# Side-chain changes in a minibinder against a Micromonospora GNAT family N-acetyltransferase

The starting design was an 84-residue minibinder with four helices and a loop at each end, modelled against a GNAT family N-acetyltransferase from Micromonospora.

Target sequence: MVLREWADSDIPFMPRLFDAEDMAANTDIPSPFDADAFLARIRQRRTQRVVDLAVTRDGGEPLGLVALHVASGVLGYAIGPAHRGRGLASRSLRLMTAFCHEKLGFSRLRLGIVQGNVPSQGVAESAGYVRGDDALVERVNGLGQPKLLETWYWTAPATSGR

Starting binder sequence: LSPNFRLSLGRVIFFQIQANPGNLSEEQLDAFGRYFSENASSPEDKALARAYMAADLAGRRRLFRQYMRYLDRIPKNDGSEPFS

Computed backbone of the complex, before any changes:
Amino acid sequence: MVLREWADSDIPFMPRLFDAEDMAANTDIPSPFDADAFLARIRQRRTQRVVDLAVTRDGGEPLGLVALHVASGVLGYAIGPAHRGRGLASRSLRLMTAFCHEKLGFSRLRLGIVQGNVPSQGVAESAGYVRGDDALVERVNGLGQPKLLETWYWTAPATSGR
Amino acid sequence: LSPNFRLSLGRVIFFQIQANPGNLSEEQLDAFGRYFSENASSPEDKALARAYMAADLAGRRRLFRQYMRYLDRIPKNDGSEPFS
Repeated sequence: MVLREWADSDIPFMPRLFDAEDMAANTDIPSPFDADAFLARIRQRRTQRVVDLAVTRDGGEPLGLVALHVASGVLGYAIGPAHRGRGLASRSLRLMTAFCHEKLGFSRLRLGIVQGNVPSQGVAESAGYVRGDDALVERVNGLGQPKLLETWYWTAPATSGR
Repeated sequence: LSPNFRLSLGRVIFFQIQANPGNLSEEQLDAFGRYFSENASSPEDKALARAYMAADLAGRRRLFRQYMRYLDRIPKNDGSEPFS
């Protein structure tokens, strides 16, 4: 698996990955999907300490995304409908989590997961995240509807002399 | 970097800031400036990019620290934005 920067050559793949009602319901990716606007947002976020990477097998065709808000340690992920059920979300989340801990020094990382999103909850659990007892967070999904987020945590193992 | 990551040099520098904010070389500060200039979209970011690229090394260090302080003023959203 290779996590890489998005490029203009990826635009033709984006509708097949992200133009889905469950994607808009469970994320802030808008419906109807606009690939040019999506890439423009990724470019804008590059100067705002937000990282958006394409999930690929070998650096080729994009299969999904993984994101990091560097200031808060919040990650996000989404795998295109045609590429689900193959462990790609879990693998990309584990890779990004390890990178954040080992290279960026995060001792704690967070996910916001829509309440009742069982597939995303399963991915988080498989990557070593635990659902917190925090109050649900209200946001707006890509359909303009309220969504309630559970906060999930990854915590680095304790080490001597820390 | 790991073979599992293909990142631009400017992205690597943003990550190095997180891990070790005090010790950027002249070459790293130059690569940061080019990356920032290529990706600046707001009028404010474009003006900062122009001032940064026109500055000498001391000016670039000063503007870099000012930019980092600006980013630190943006409210932190703990666990609430999975993709935003």

The binder's N-terminal loop paired with the target strand around Leu3, and its Phe5 rested among target Leu3, Leu53, Leu95, Met96 and Phe99. Helix 1 extended this hydrophobic contact, the other helices gathered around target Arg46, Thr47 and Arg49, and the C-terminal tail reached a separate patch. All structures and binding effects described here were computed predictions, and none was measured in an experiment.

Each candidate was made from the best design so far, called the template, and compared with it.

## Helix 1 and the terminal loops

The first candidate had leucine in place of Phe15, a helix 1 residue that lay against target Val51, Phe99 and Leu104. Predicted affinity increased greatly, and this candidate became the template. Leucine kept the same partners, while the binder shifted and its Gln16 gained a hydrogen bond to the backbone of target Lys103. The smaller side chain probably let the helix settle more comfortably.

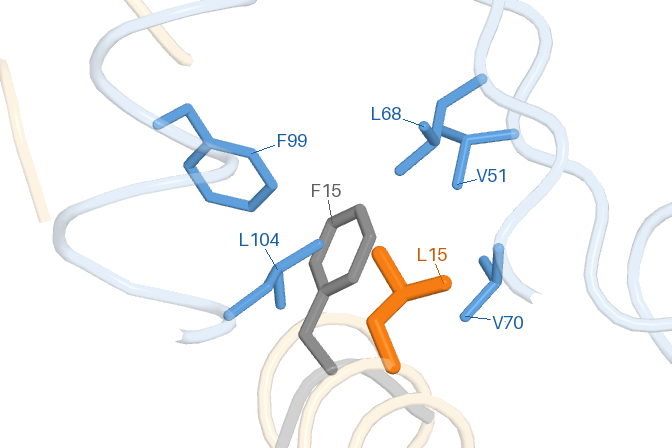
Leucine (orange) in place of Phe15 (gray), with target Val51, Phe99 and Leu104 among the residues in blue. Each close-up shows one of several predicted models, with close polar atoms joined by dashes; the text follows the consensus of the predictions, so the two can differ.

Threonine was tried in place of Gly79, a tail residue that grazed target Arg139, Lys147 and Leu149. Predicted affinity was about the same, so glycine stayed. Threonine only brushed target Asp28, His69 and Arg139, apparently burying too little surface to matter.

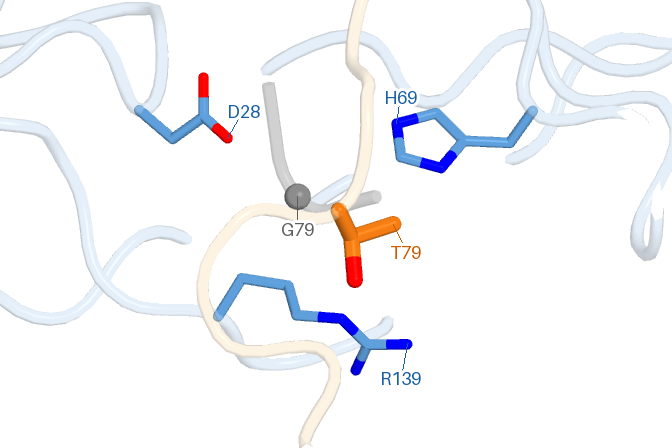
Threonine in place of Gly79, with target Asp28, His69 and Arg139.

Further along the tail, phenylalanine went in place of Glu81, which touched target Ile113 and Leu149 and formed a salt bridge with Lys147. The candidate was predicted to bind about as well and was not kept. The new residue met target Ile29, Leu65 and Gly76 and paired with the backbone of Tyr77, suggesting an exchange of one resting place for a comparable one.

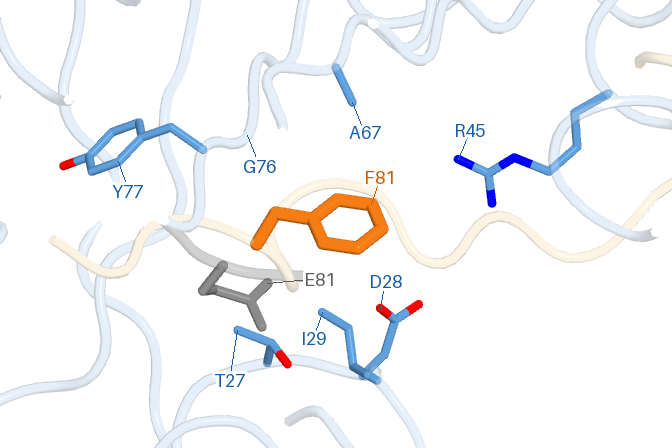
Phenylalanine in place of Glu81, with target Ile29, Gly76 and Tyr77.

In the N-terminal loop, tyrosine was put in place of Arg6, which lay along target Val2 and Arg4 and hydrogen-bonded to the backbones of Leu3 and Asp58. Predicted affinity was far lower, and arginine was retained. The variant could not be placed reliably on the target, so its contacts were unknown. A rigid, neutral ring may have been unable to reproduce arginine's reach to the Asp58 backbone.

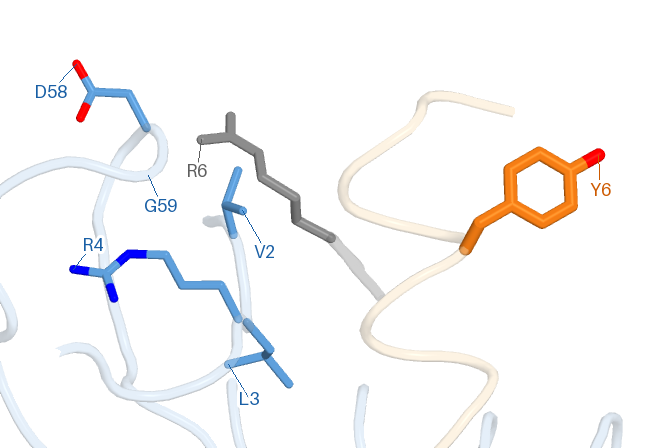
Tyrosine in place of Arg6, laid onto the template's pose, with target Val2, Arg4 and Asp58.

Another candidate carried methionine in place of Gln18, a helix 1 residue that leaned on target Arg49 and made a backbone hydrogen bond with it. Predicted affinity was higher, and the change was carried forward. Methionine also rested on Arg49, while binder Tyr35 and Leu71 gained hydrogen bonds with target Arg46 and Arg49, respectively. A flexible, nonpolar side chain plausibly suited the hydrocarbon stem of Arg49 better than an amide did.

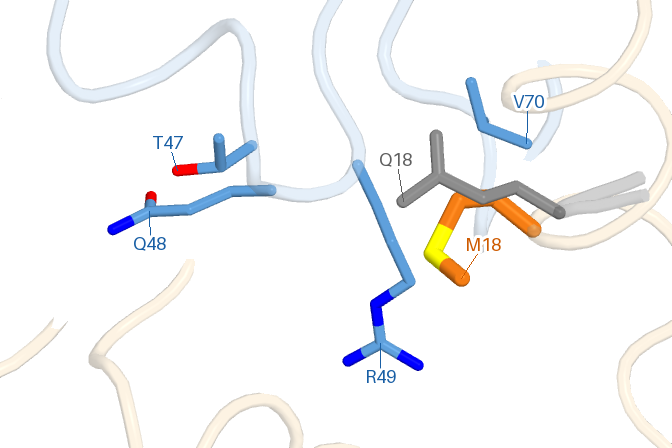
Methionine in place of Gln18, with target Gln48, Arg49 and Val70.

## The surface from target Arg43 to Arg49, and the binder's tail

Valine was introduced in place of Ser41, a loop residue in glancing contact with target Arg43 and Gln44. Predicted affinity hardly moved, and the template stood. Valine sat more closely against both residues, but this polar surface probably offered little reward for hydrophobic contact.

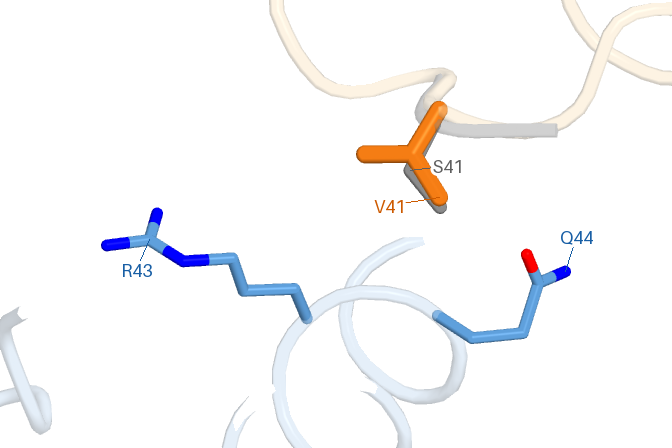
Valine in place of Ser41, with target Arg43 and Gln44.

On helix 4, glutamate went in place of Asp72, which formed a salt bridge with target Arg49. Predicted affinity remained similar, and aspartate stayed. The longer side chain found no stable partner, which suggested that this salt bridge contributed little.

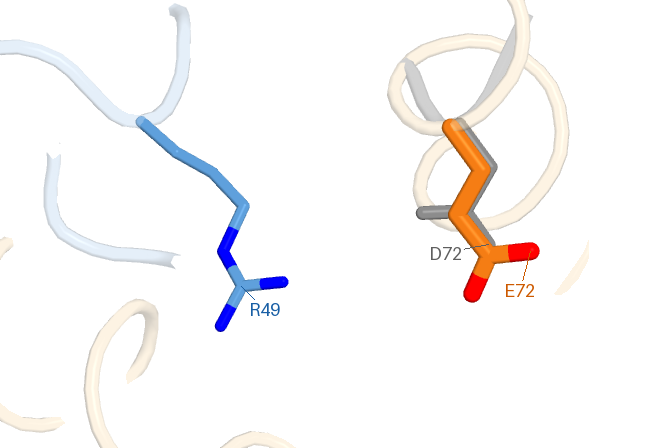
Glutamate in place of Asp72, with target Arg49.

Tyrosine was then tried in place of Glu81, which in this template rested on target Leu149. The candidate was predicted to bind about equally well and was set aside. Tyrosine kept that contact and added target Gly112, but like phenylalanine it seemed to offer no net advantage here.

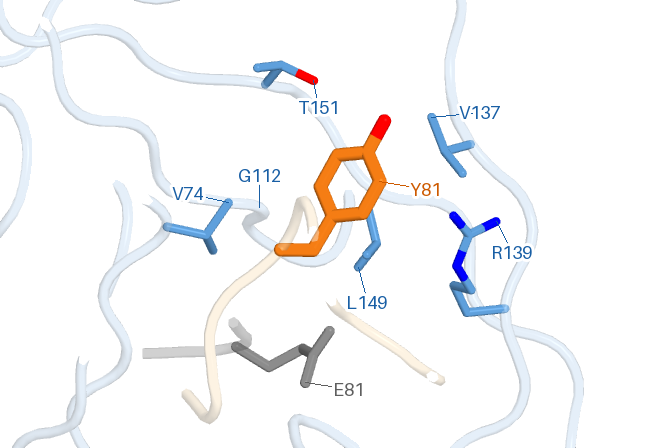
Tyrosine in place of Glu81, with the old binder laid onto the new pose beside target Gly112 and Leu149.

At the tail's tip, phenylalanine was put in place of Ser84, which lightly touched target residues including Tyr77 and Ser120. Predicted affinity was essentially unchanged, so serine remained. The new residue lay against target Gly76, Tyr77, Leu111, Ile113 and Ser120 and made backbone bonds with Gly112 and Val114. Binder Phe83 lost its backbone pairing with target Tyr77, so gains and losses may have cancelled.

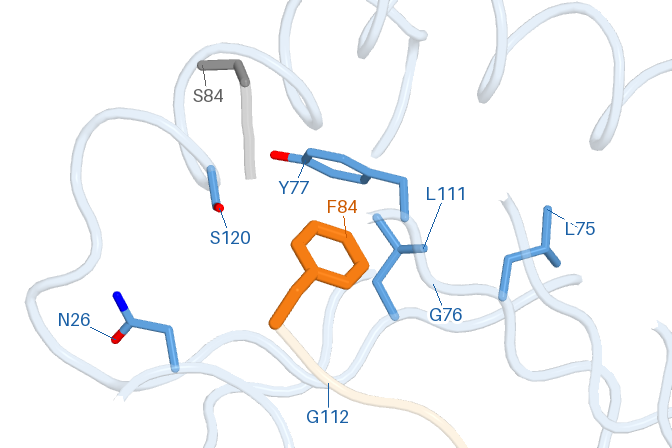
Phenylalanine in place of Ser84, with the old binder laid onto the new pose beside target Tyr77, Leu111 and Ser120.

## The helical face and its flanking loops

One candidate combined valine in place of Leu15 with glutamate in place of Pro75. The leucine touched target Val51, Phe99 and Leu104, whereas the proline, in helix 4, had no lasting target contact. Predicted affinity increased, and both changes entered the template. Valine kept Val51 and Leu104 as partners, and glutamate formed a salt bridge with target Arg49. The new charge pair, the removal of a proline from a helix or the smaller residue at position 15 could each have helped, but the changes were not tested separately.

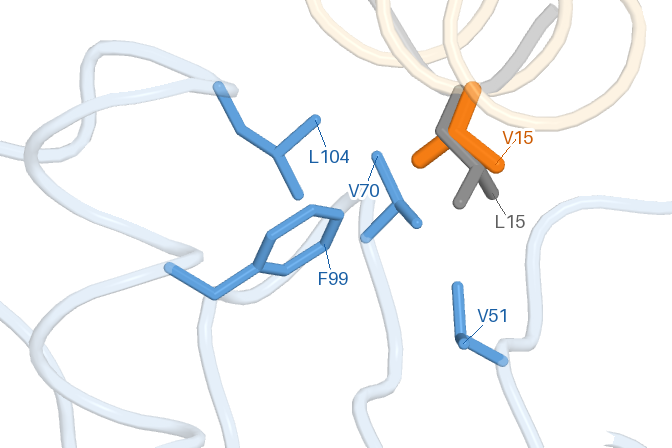
Valine in place of Leu15, with target Val51, Phe99 and Leu104.

Leucine in place of Arg6 was paired with aspartate in place of Ser84. The arginine still held target Val2, Leu3, Arg4 and Asp58, while the serine now hydrogen-bonded with target Tyr77, Gly112, Val114 and Ser120. This candidate was predicted to bind worse and was dropped. Leucine preserved the strand contacts but lost the bond to Asp58, and aspartate bonded only to Ser120. Either loss might have been responsible.

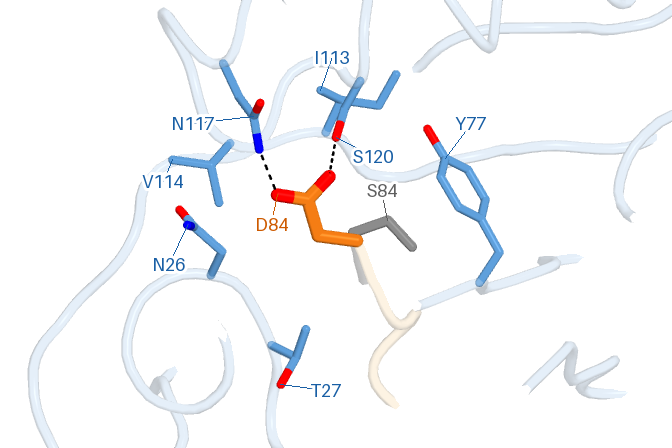
Aspartate in place of Ser84, with target Tyr77, Val114 and Ser120.

Aspartate in place of Ser84 was also combined with valine in place of Ser41. Ser84 had the hydrogen bonds just described, and Ser41 skimmed target Arg43 and Gln44. Predicted affinity stayed level, and neither change was adopted. Valine again settled against those two residues, while aspartate made only faint contacts. Because this valine had been neutral alone, the result suggested that aspartate was tolerated and that the preceding decrease came mainly from losing Arg6.

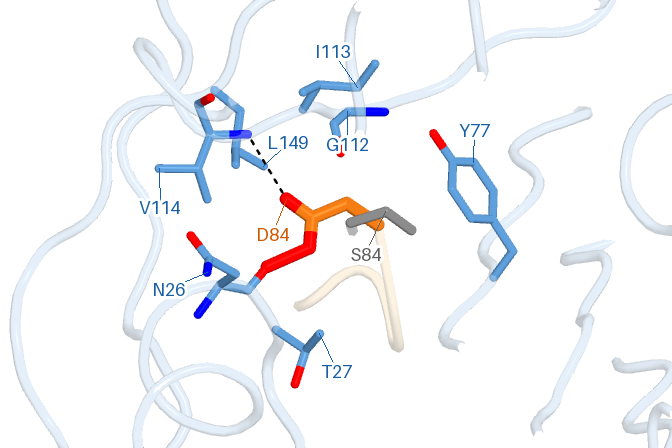
Aspartate in place of Ser84, with target Tyr77, Gly112 and Leu149.

Isoleucine was tried in place of Ser84, again replacing a residue bonded to target Tyr77, Gly112, Val114 and Ser120. There was little difference in predicted affinity, and serine stayed. Isoleucine kept the backbone pairing with Gly112 and Val114 and touched target Tyr77 and Ile113. The position appeared largely indifferent to side-chain chemistry.

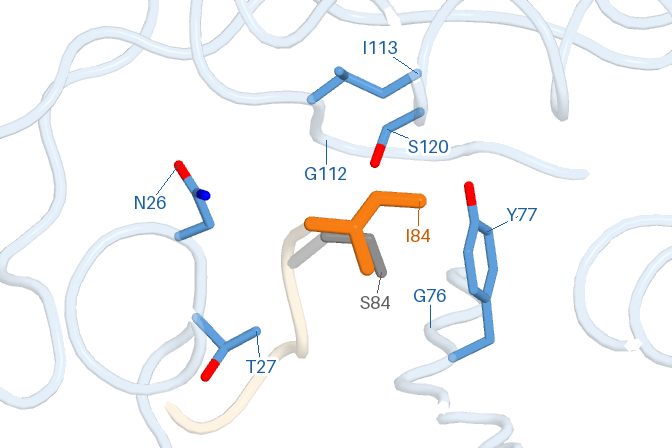
Isoleucine in place of Ser84, with target Tyr77, Gly112 and Ile113.

On helix 2, glutamate went in place of Tyr35, which hydrogen-bonded to the backbone of target Arg46. Predicted affinity was comparable, leaving the template as it was. Glutamate made no persistent contact, but new hydrogen bonds from binder Ser41 and Asp45 to target Gln44 may have compensated.

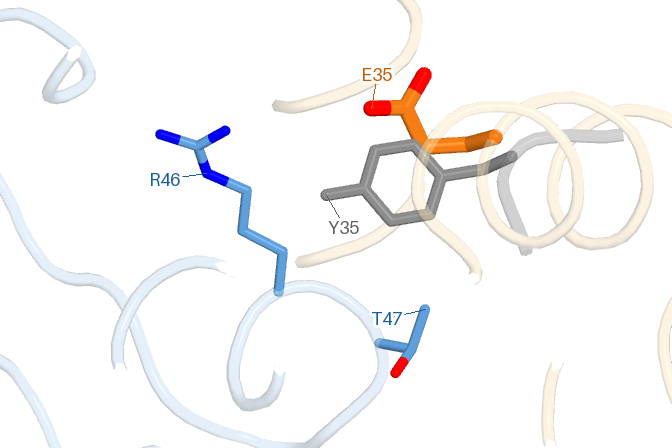
Glutamate in place of Tyr35, with target Arg46 and Thr47.

On helix 4, tyrosine was put in place of Leu71, which rested on target Gln48 and Arg49. Predicted affinity decreased, and leucine was retained. Tyrosine kept both contacts and bonded to the Arg49 backbone, but binder Glu75 lost its salt bridge and binder Arg11 lost its bond to target Val50. The larger ring probably disturbed the arrangement around Arg49.

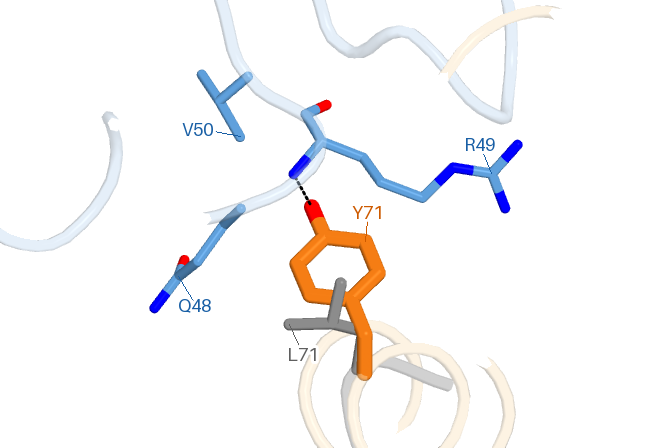
Tyrosine in place of Leu71, with target Gln48, Arg49 and Val50.

## The whole interface

The best design had valine in place of Phe15, methionine in place of Gln18 and glutamate in place of Pro75. Its interface was modelled with confidence, and its predicted affinity was far higher than that of the start.

Best binder sequence: LSPNFRLSLGRVIFVQIMANPGNLSEEQLDAFGRYFSENASSPEDKALARAYMAADLAGRRRLFRQYMRYLDRIEKNDGSEPFS

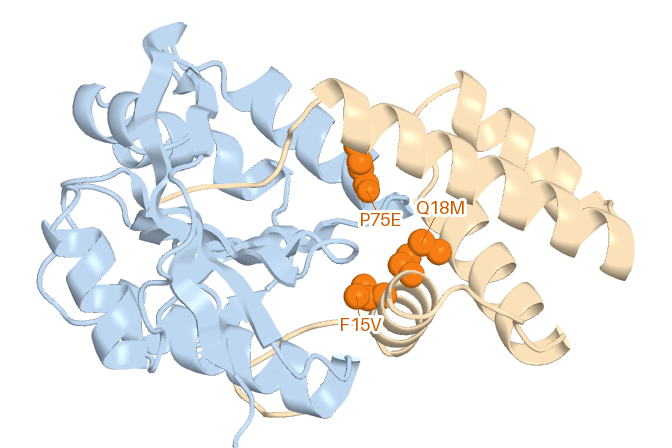
The whole complex, with the target in pale blue, the binder in pale orange and the side chains that differ from the start as orange spheres.

The predictions favored a binder whose N-terminal loop paired with the target strand at Leu3, with Phe5 on the hydrophobic patch and arginine at position 6 reaching the backbone of target Asp58. On helix 1, they favored an aliphatic residue at position 15 against target Val51 and Leu104, and methionine at position 18. That methionine joined binder Leu71 and the acidic residues at positions 72 and 75 around target Arg49, although the salt bridge from position 72 appeared dispensable and the contribution of Glu75 was never isolated.

The choices to avoid were replacing Arg6 and placing a bulky aromatic ring at position 15 or 71. The changes tried at binder positions 35, 41, 79, 81 and 84 brought no predicted benefit, even when they added contacts.